# Tuning a nanobody against a BrnT family toxin

The target was a bacterial toxin of the BrnT family. Its binding site combined a partly hydrophobic patch near the N-terminus, a loop and strand with backbone available for hydrogen bonding, and a helix near the C-terminus.

Target sequence: MEFEWDEEKNTANQRKHQISFEEATEVFCYPTHETVDSRLEYGEERFIVIGRNSKMLILTVVYTEREARIRIISARRANKQEERLYYEYCTQTY

Starting nanobody (VHH, 123 residues): EVQLLESGGGEVQPGGSLRLSCAASGFTVSSRTMSWYRQAPGKQREWVSTIGILGITNYAESVKGRFTISRDNAKNTLYLQMSSLRAEDTAVYYCAKGKGFGAVLHPSDYDYWGQGTLVTVKP

The predicted pose of the binder on its target:
Amino acid sequence: MEFEWDEEKNTANQRKHQISFEEATEVFCYPTHETVDSRLEYGEERFIVIGRNSKMLILTVVYTEREARIRIISARRANKQEERLYYEYCTQTY
Amino acid sequence: EVQLLESGGGEVQPGGSLRLSCAASGFTVSSRTMSWYRQAPGKQREWVSTIGILGITNYAESVKGRFTISRDNAKNTLYLQMSSLRAEDTAVYYCAKGKGFGAVLHPSDYDYWGQGTLVTVKP
Repeated sequence: MEFEWDEEKNTANQRKHQISFEEATEVFCYPTHETVDSRLEYGEERFIVIGRNSKMLILTVVYTEREARIRIISARRANKQEERLYYEYCTQTY
Repeated sequence: EVQLLESGGGEVQPGGSLRLSCAASGFTVSSRTMSWYRQAPGKQREWVSTIGILGITNYAESVKGRFTISRDNAKNTLYLQMSSLRAEDTAVYYCAKGKGFGAVLHPSDYDYWGQGTLVTVKP
């Protein structure tokens, strides 16, 4: 499984959010909360992931699948509500 | 059409080993989070193990060191190697496919399930 992105968008994302798409891939190494955004009128499923990086920052990452690759669309630090959701999700026993 | 078919269950003595297989069709096993769950009679379905798209594995505490999840992309098959089996491991074992690529934790995050394979550890 490989990651891809638009490098101009990665540069803009780093400038705006201080998060690179390279860093964002780390969320797939740890437990995640994930939601599907399937606005069917446009034909592309997007996934919204809340996860952590290796430095314990909680990130919100948007991605889609392209040709069996993960295309990163955007990445930012999770807001307080998203962080709370993530921790509550991860602490539920199953 | 996505389908998952478990096999390899059976009866085994305590301390024995079994390998479960989950043959997948309609998607590539390496392209999604894949998990094993189990359900003992009269109990809730219980998470056993997960393998994520990066190949990183996670295990329930009750099976750590005894069970190994793996996959064979050429055969499009998920495996659960079980060792040092105990009576409490008796259950129907299910494989499950995640909806996306994240290492999700809850049964509701899985959209396809197999029919299960029974593992019985004799007393």

All structures and binding effects here were computed rather than measured in a lab. Numbering is sequential along each chain and follows no antibody scheme. Each trial was built on, and compared with, the best design up to that point, called the template.

In the starting model, the binder's Arg32 in CDR1 formed a salt bridge with target Glu65. In CDR2, Ile53 and Leu54 covered target Met1, Phe3, Phe28 and Ile70. CDR3 ran along target Thr32 and Glu34 and continued toward target Tyr89.

## CDR3 along the strand and the C-terminal helix

In trial 1, what happened with G102A was that predicted binding went down. The binder's Gly102 had made a backbone hydrogen bond to target Glu34. Alanine kept it and added packing against target Phe28, Thr32, Glu34 and Val49. Those extra contacts may have reflected crowding, or the loop may have needed a backbone shape that favors glycine.

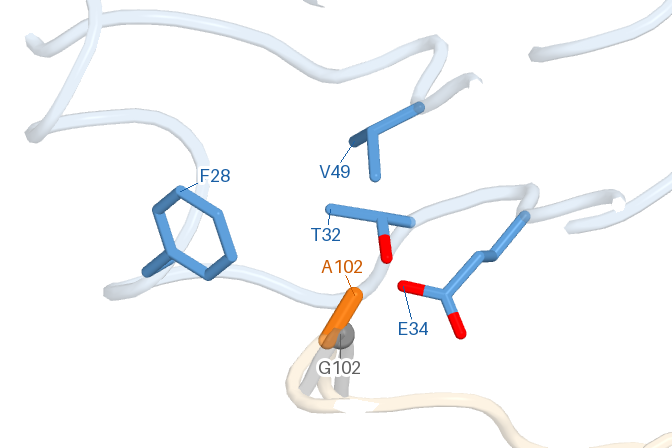
G102A beside target Phe28, Thr32, Glu34 and Val49, with old side chains in gray, new ones in orange and target residues in blue. Here and below, any dashes link polar atoms that lie close in one sampled model; the description keeps to bonds found in a majority of the models.

In trial 2, P107Y/D109Y rendered the binder far less potent in the prediction. Its Pro107 had rested on target Tyr94, while Asp109 had touched and hydrogen-bonded to target Tyr89. The variant could not be placed reliably on the target, so there were no new contacts to interpret.

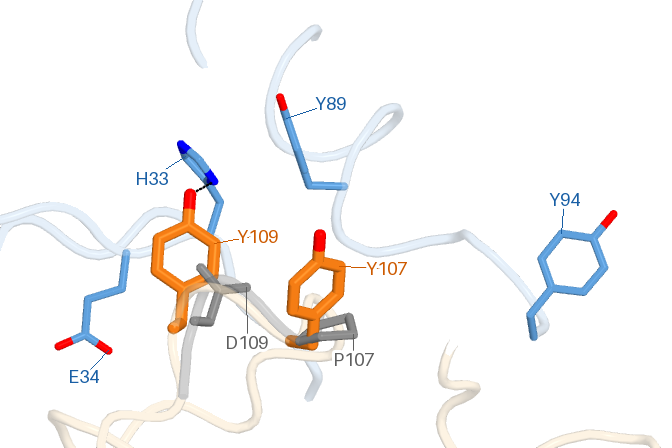
P107Y/D109Y with target His33, Glu34, Tyr89 and Tyr94.

Applied in trial 3, S30P/I53N/H106F/D109Y was predicted to be highly detrimental. The binder's Ser30 had only grazed target Met1, but Ile53 had supplied hydrophobic packing, and His106 and Asp109 had both hydrogen-bonded to target Tyr89. Phenylalanine cannot reproduce a histidine side chain's hydrogen bond, although without a dependable pose the blame could not be assigned.

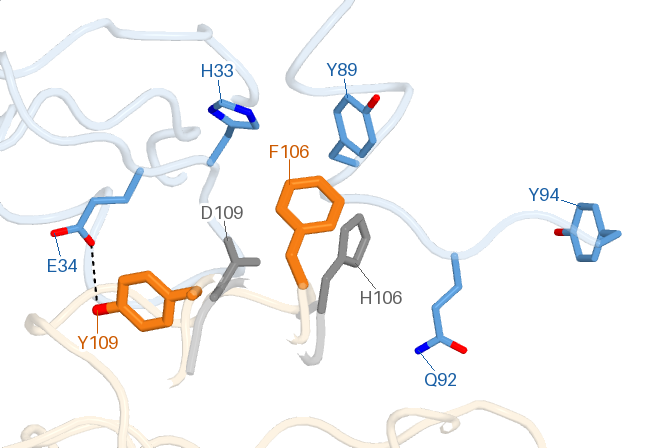
H106F/D109Y near target Glu34, Tyr89, Gln92 and Tyr94.

V104F, in trial 4, produced looser modelled binding than the template. The binder's Val104 had brushed target Thr32, Glu34 and Tyr89. Phenylalanine packed against that glutamate, but the backbone hydrogen bond from binder Phe101 to target Tyr63 disappeared, suggesting that the ring had nudged the loop out of position.

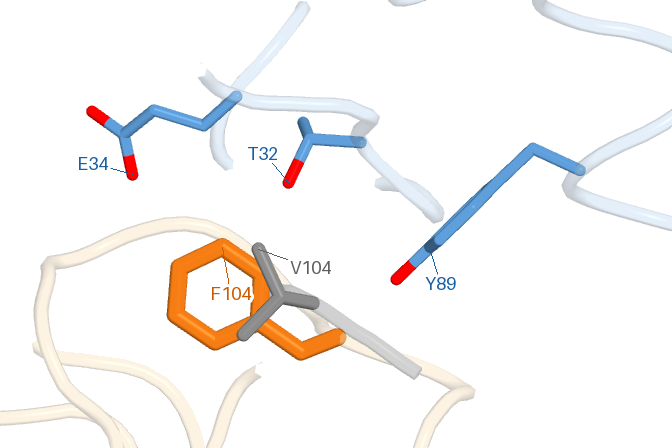
V104F with target Thr32, Glu34 and Tyr89.

What I53V/H106S did to predicted binding in trial 5 was reduce it sharply. The binder's Ile53 had touched target Met1 and Ile70, and His106 had lain against target Tyr89, Gln92 and Tyr94. Shortening both plausibly removed too much support, but no trustworthy complex emerged to show it.

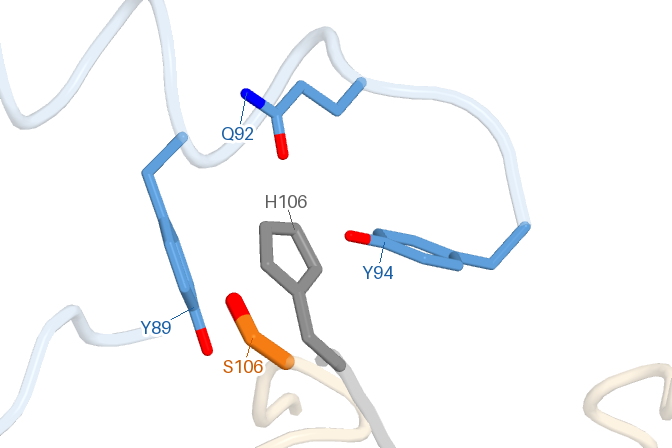
H106S laid onto the template's pose, beside target Tyr89, Gln92 and Tyr94.

In trial 6, I56F/D109Y weakened computed binding. Binder position 56 went from skimming target Cys29 to covering Cys29, Tyr30 and Pro31. Position 109, however, left target Tyr89 to bond with target Glu34, and the binder's Leu105 lost its hold on target Pro31 and Tyr89. The added CDR2 packing apparently could not offset the rearranged CDR3.

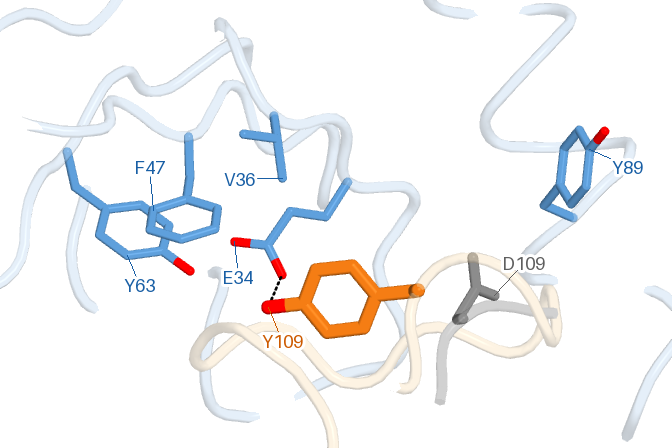
D109Y among target Glu34, Val36, Phe47, Tyr63 and Tyr89.

With L105P in trial 7, predicted binding went down steeply. The binder's Leu105 had packed against target Pro31, Tyr89 and Cys90, with a backbone hydrogen bond to that tyrosine. Proline lacks an amide hydrogen and restricts backbone geometry, either of which might explain why the variant found no convincing pose. The starting design remained the template.

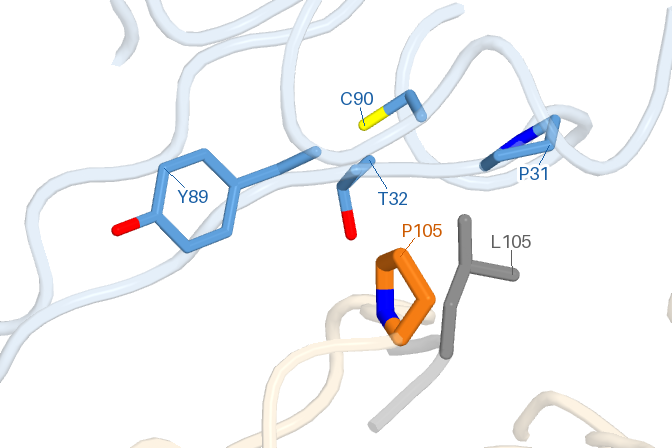
L105P with target Pro31, Thr32, Tyr89 and Cys90.

## The patch around target Phe28 and its adjoining loop

In trial 8, F101A rendered the binder more potent in the model. Its Phe101 had contacted target Met1, Phe28, Tyr63, Glu65 and Ile70. Alanine still reached target Phe28, Tyr63 and Ile70 and kept the backbone hydrogen bond to Tyr63, while losing the one to target Glu34. The ring was evidently dispensable, though the contacts did not explain the gain. F101A was carried forward.

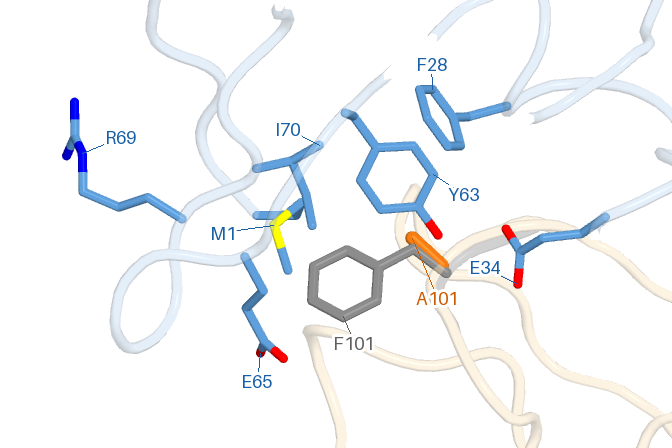
F101A surrounded by target Met1, Phe28, Glu34, Tyr63, Glu65 and Ile70.

Applied to this new template in trial 9, G100R/G102L was predicted to be very damaging. Both binder glycines had hydrogen-bonded through their backbones to target Glu34, and the variant had no reliable placement. As G102A had suggested, this stretch probably lay too close to the target to accept bulky side chains.

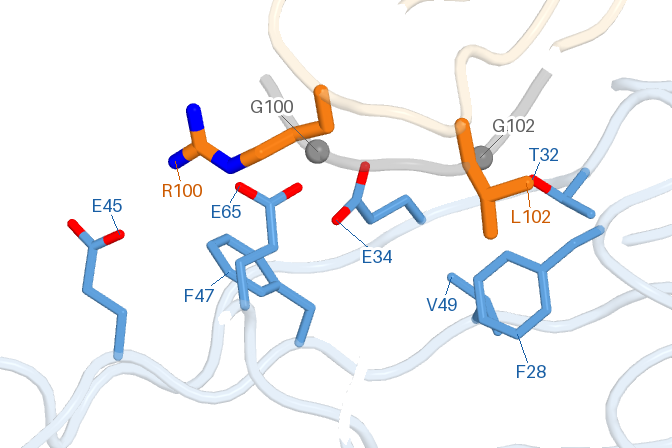
G100R/G102L near target Phe28, Thr32, Glu34, Phe47 and Val49.

I53V/A103I, in trial 10, produced tighter predicted binding. The binder's Ile103 preserved alanine's backbone hydrogen bonds with target Thr32 and added packing on target Cys29, Tyr30 and Pro31. Binder Ile53, which in this template touched target Met1, Phe3 and Phe28, kept only Met1 as valine, and binder Leu54 lost contact with target Cys29. Hydrophobic coverage of the target loop seemed the likelier source of the gain, but neither mutation was tested alone. Both entered the template.

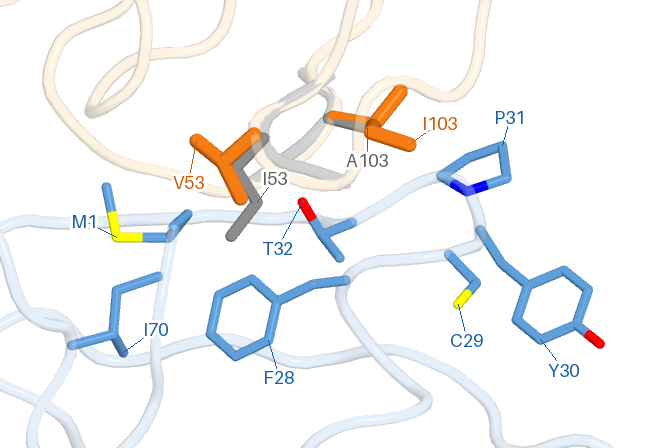
I53V/A103I with target Met1, Phe28, Cys29, Tyr30, Pro31 and Thr32.

What the reversion A101F did to modelled binding in trial 11 was essentially nothing. The ring regained target Met1 and Glu65, and the backbone bond to target Tyr63 persisted. Alanine's earlier advantage therefore seemed to depend on the surrounding sequence. The template kept Ala101.

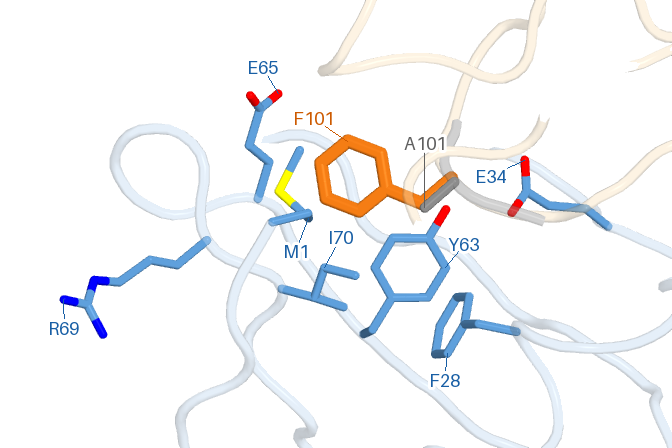
A101F beside target Met1, Phe28, Tyr63, Glu65 and Ile70.

In trial 12, S31K/V53F/I103L/L105M weakened predicted binding. The binder's Lys31 lost serine's hydrogen bond to target Glu65, while Phe53 exchanged target Met1 for Glu2, Phe3 and Ile70. Binder Leu103 retained the backbone bonds but packed only against target Tyr30, and Met105 kept its backbone bond to target Tyr89 without leucine's packing. Any of these losses could have contributed, and even the conservative swaps came with thinner contact.

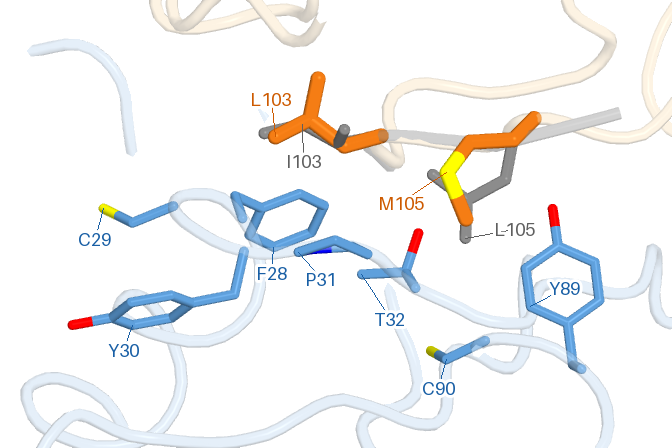
I103L/L105M with target Cys29, Tyr30, Pro31, Thr32, Tyr89 and Cys90.

## Around target Pro31, Glu34 and Tyr89

What happened with I56V/G100A/V104L/L105K in trial 13 was that computed binding fell a long way. In the template, binder Ile56 had touched target Cys29, Gly100 had bonded to target Glu34, and Val104 had made only glancing contact. Lysine also put a charge where binder Leu105 had met the largely nonpolar target Pro31, Tyr89 and Cys90. That was one possible cause, but the pose was too uncertain to tell.

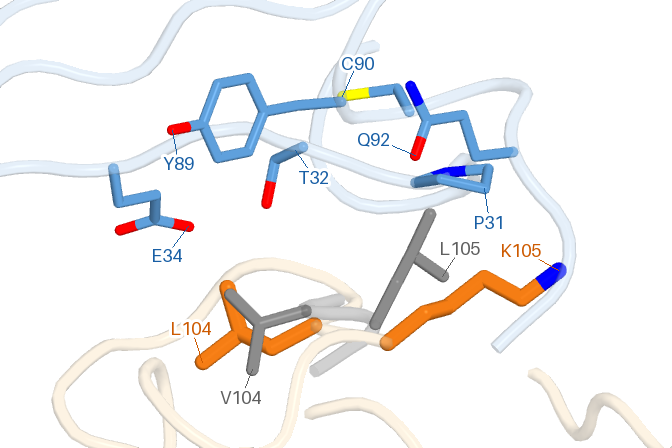
V104L/L105K near target Pro31, Thr32, Glu34, Tyr89 and Cys90.

In trial 14, D109Y alone left the binder with far lower predicted potency. As in trial 6, the tyrosine abandoned aspartate's partner, target Tyr89, for target Glu34. The binder's Gly100 lost its bond to that glutamate, and Leu105 lost both its packing on target Pro31 and its backbone bond to target Tyr89. The short, polar aspartate probably held this end of CDR3 in place, and its replacement may also have hurt in trials 2 and 3.

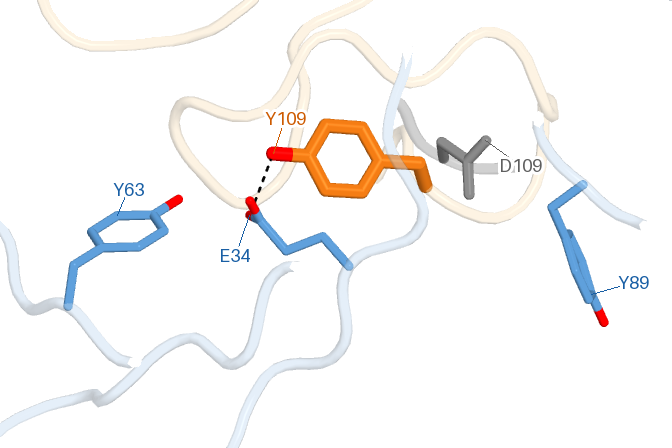
D109Y with target Glu34, Tyr63 and Tyr89.

Applied in trial 15, A101H/I103N was predicted to be neutral. The binder's His101 added hydrogen bonds to target Tyr63 and Glu34, and packed on target Phe47 and Glu65 in place of Phe28. Binder Asn103 gave up target Cys29 and Pro31 but bonded to the backbone of target Phe28 and Tyr30, keeping the pairing with Thr32. Binder Gly100 lost its bond to target Glu34. Polar gains seemed to balance the losses, and the template was unchanged.

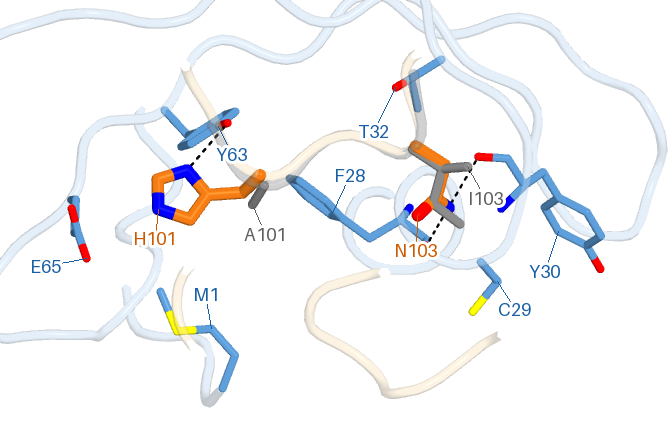
A101H/I103N among target Phe28, Cys29, Tyr30, Thr32, Tyr63 and Glu65.

## CDR2 alongside CDR3

L54Y/G100N/G102H/I103K, in trial 16, produced much looser predicted binding. The binder's Leu54 had sat against target Phe3 and Phe28, both glycines had bonded to target Glu34, and Ile103 had covered the target loop. No credible pose remained. Bulk at the glycines was again a suspect, though the new tyrosine and lysine could not be excluded.

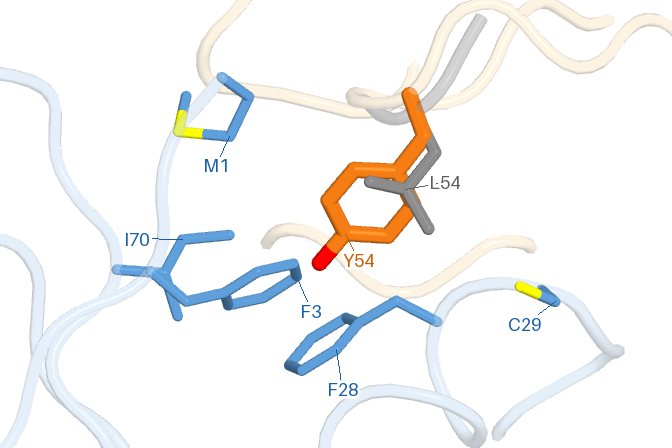
L54Y laid onto the template's pose, with target Met1, Phe3, Phe28, Cys29 and Ile70.

What I56S/N58F/G98A/L105F did to predicted binding in trial 17 was improve it. The binder's Ser56 stayed against target Cys29 and added a hydrogen bond to its backbone, while Leu54 regained contact with that cysteine. Binder Phe58 reached target Pro31, where asparagine had made no lasting contact. Binder Phe105 also met that proline but let go of target Tyr89 and Cys90. Position 98 had no steady partner before or after, and binder Gly100 lost its bond to target Glu34. Aromatic rings pack well against proline, so a better grip on the target loop was a reasonable explanation, although no mutation was isolated. All four were kept.

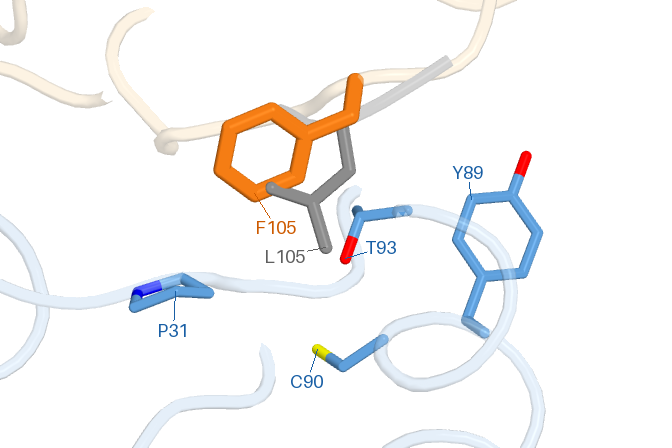
L105F beside target Pro31, Tyr89, Cys90 and Thr93.

## The interface as a whole

The best design came from trial 17 and carried I53V/I56S/N58F/G98A/F101A/A103I/L105F. It was predicted to bind far better than the starting nanobody, with a confidently modelled interface.

Final sequence: EVQLLESGGGEVQPGGSLRLSCAASGFTVSSRTMSWYRQAPGKQREWVSTIGVLGSTFYAESVKGRFTISRDNAKNTLYLQMSSLRAEDTAVYYCAKAKGAGIVFHPSDYDYWGQGTLVTVKP

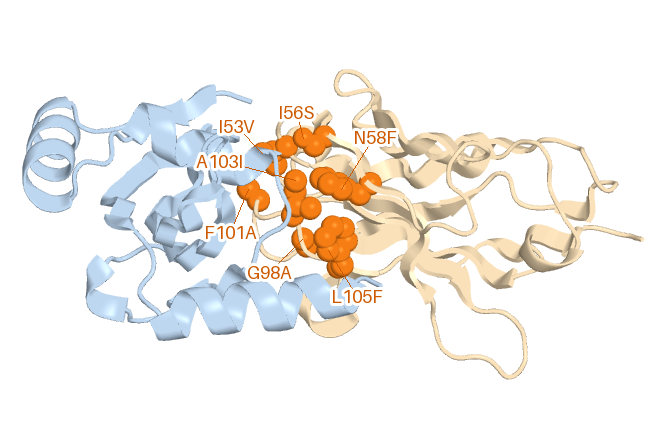
The whole final complex, with the target in pale blue, the binder in pale orange and side chains that differ from the start as orange spheres.

The predictions favored a CDR3 whose backbone bonded to target Tyr63, Glu34 and Thr32 through binder positions 101 to 103. Position 101 accepted alanine or phenylalanine, while 102 did best as glycine. Position 103 suited isoleucine lying over target Cys29 to Pro31, though the polar His101/Asn103 pair did about as well.

Around that core, the best model used binder Val53 and Leu54 on the hydrophobic patch, a small hydrogen-bonding Ser56 at target Cys29, and aromatic rings at binder 58 and 105 against target Pro31. The new residues among these were supported only in combination. Polar anchors completed the site: binder Arg32 on target Glu65, and binder His106 and Asp109 on the helix bearing target Tyr89.

The predictions argued most directly against tyrosine at binder 109, proline at 105, phenylalanine at 104 and even alanine at 102. Every combination that replaced binder Gly100 or His106 also fared badly. Overall, they favored covering the target's Cys29 to Pro31 loop while leaving the CDR3 backbone room to lie against the target.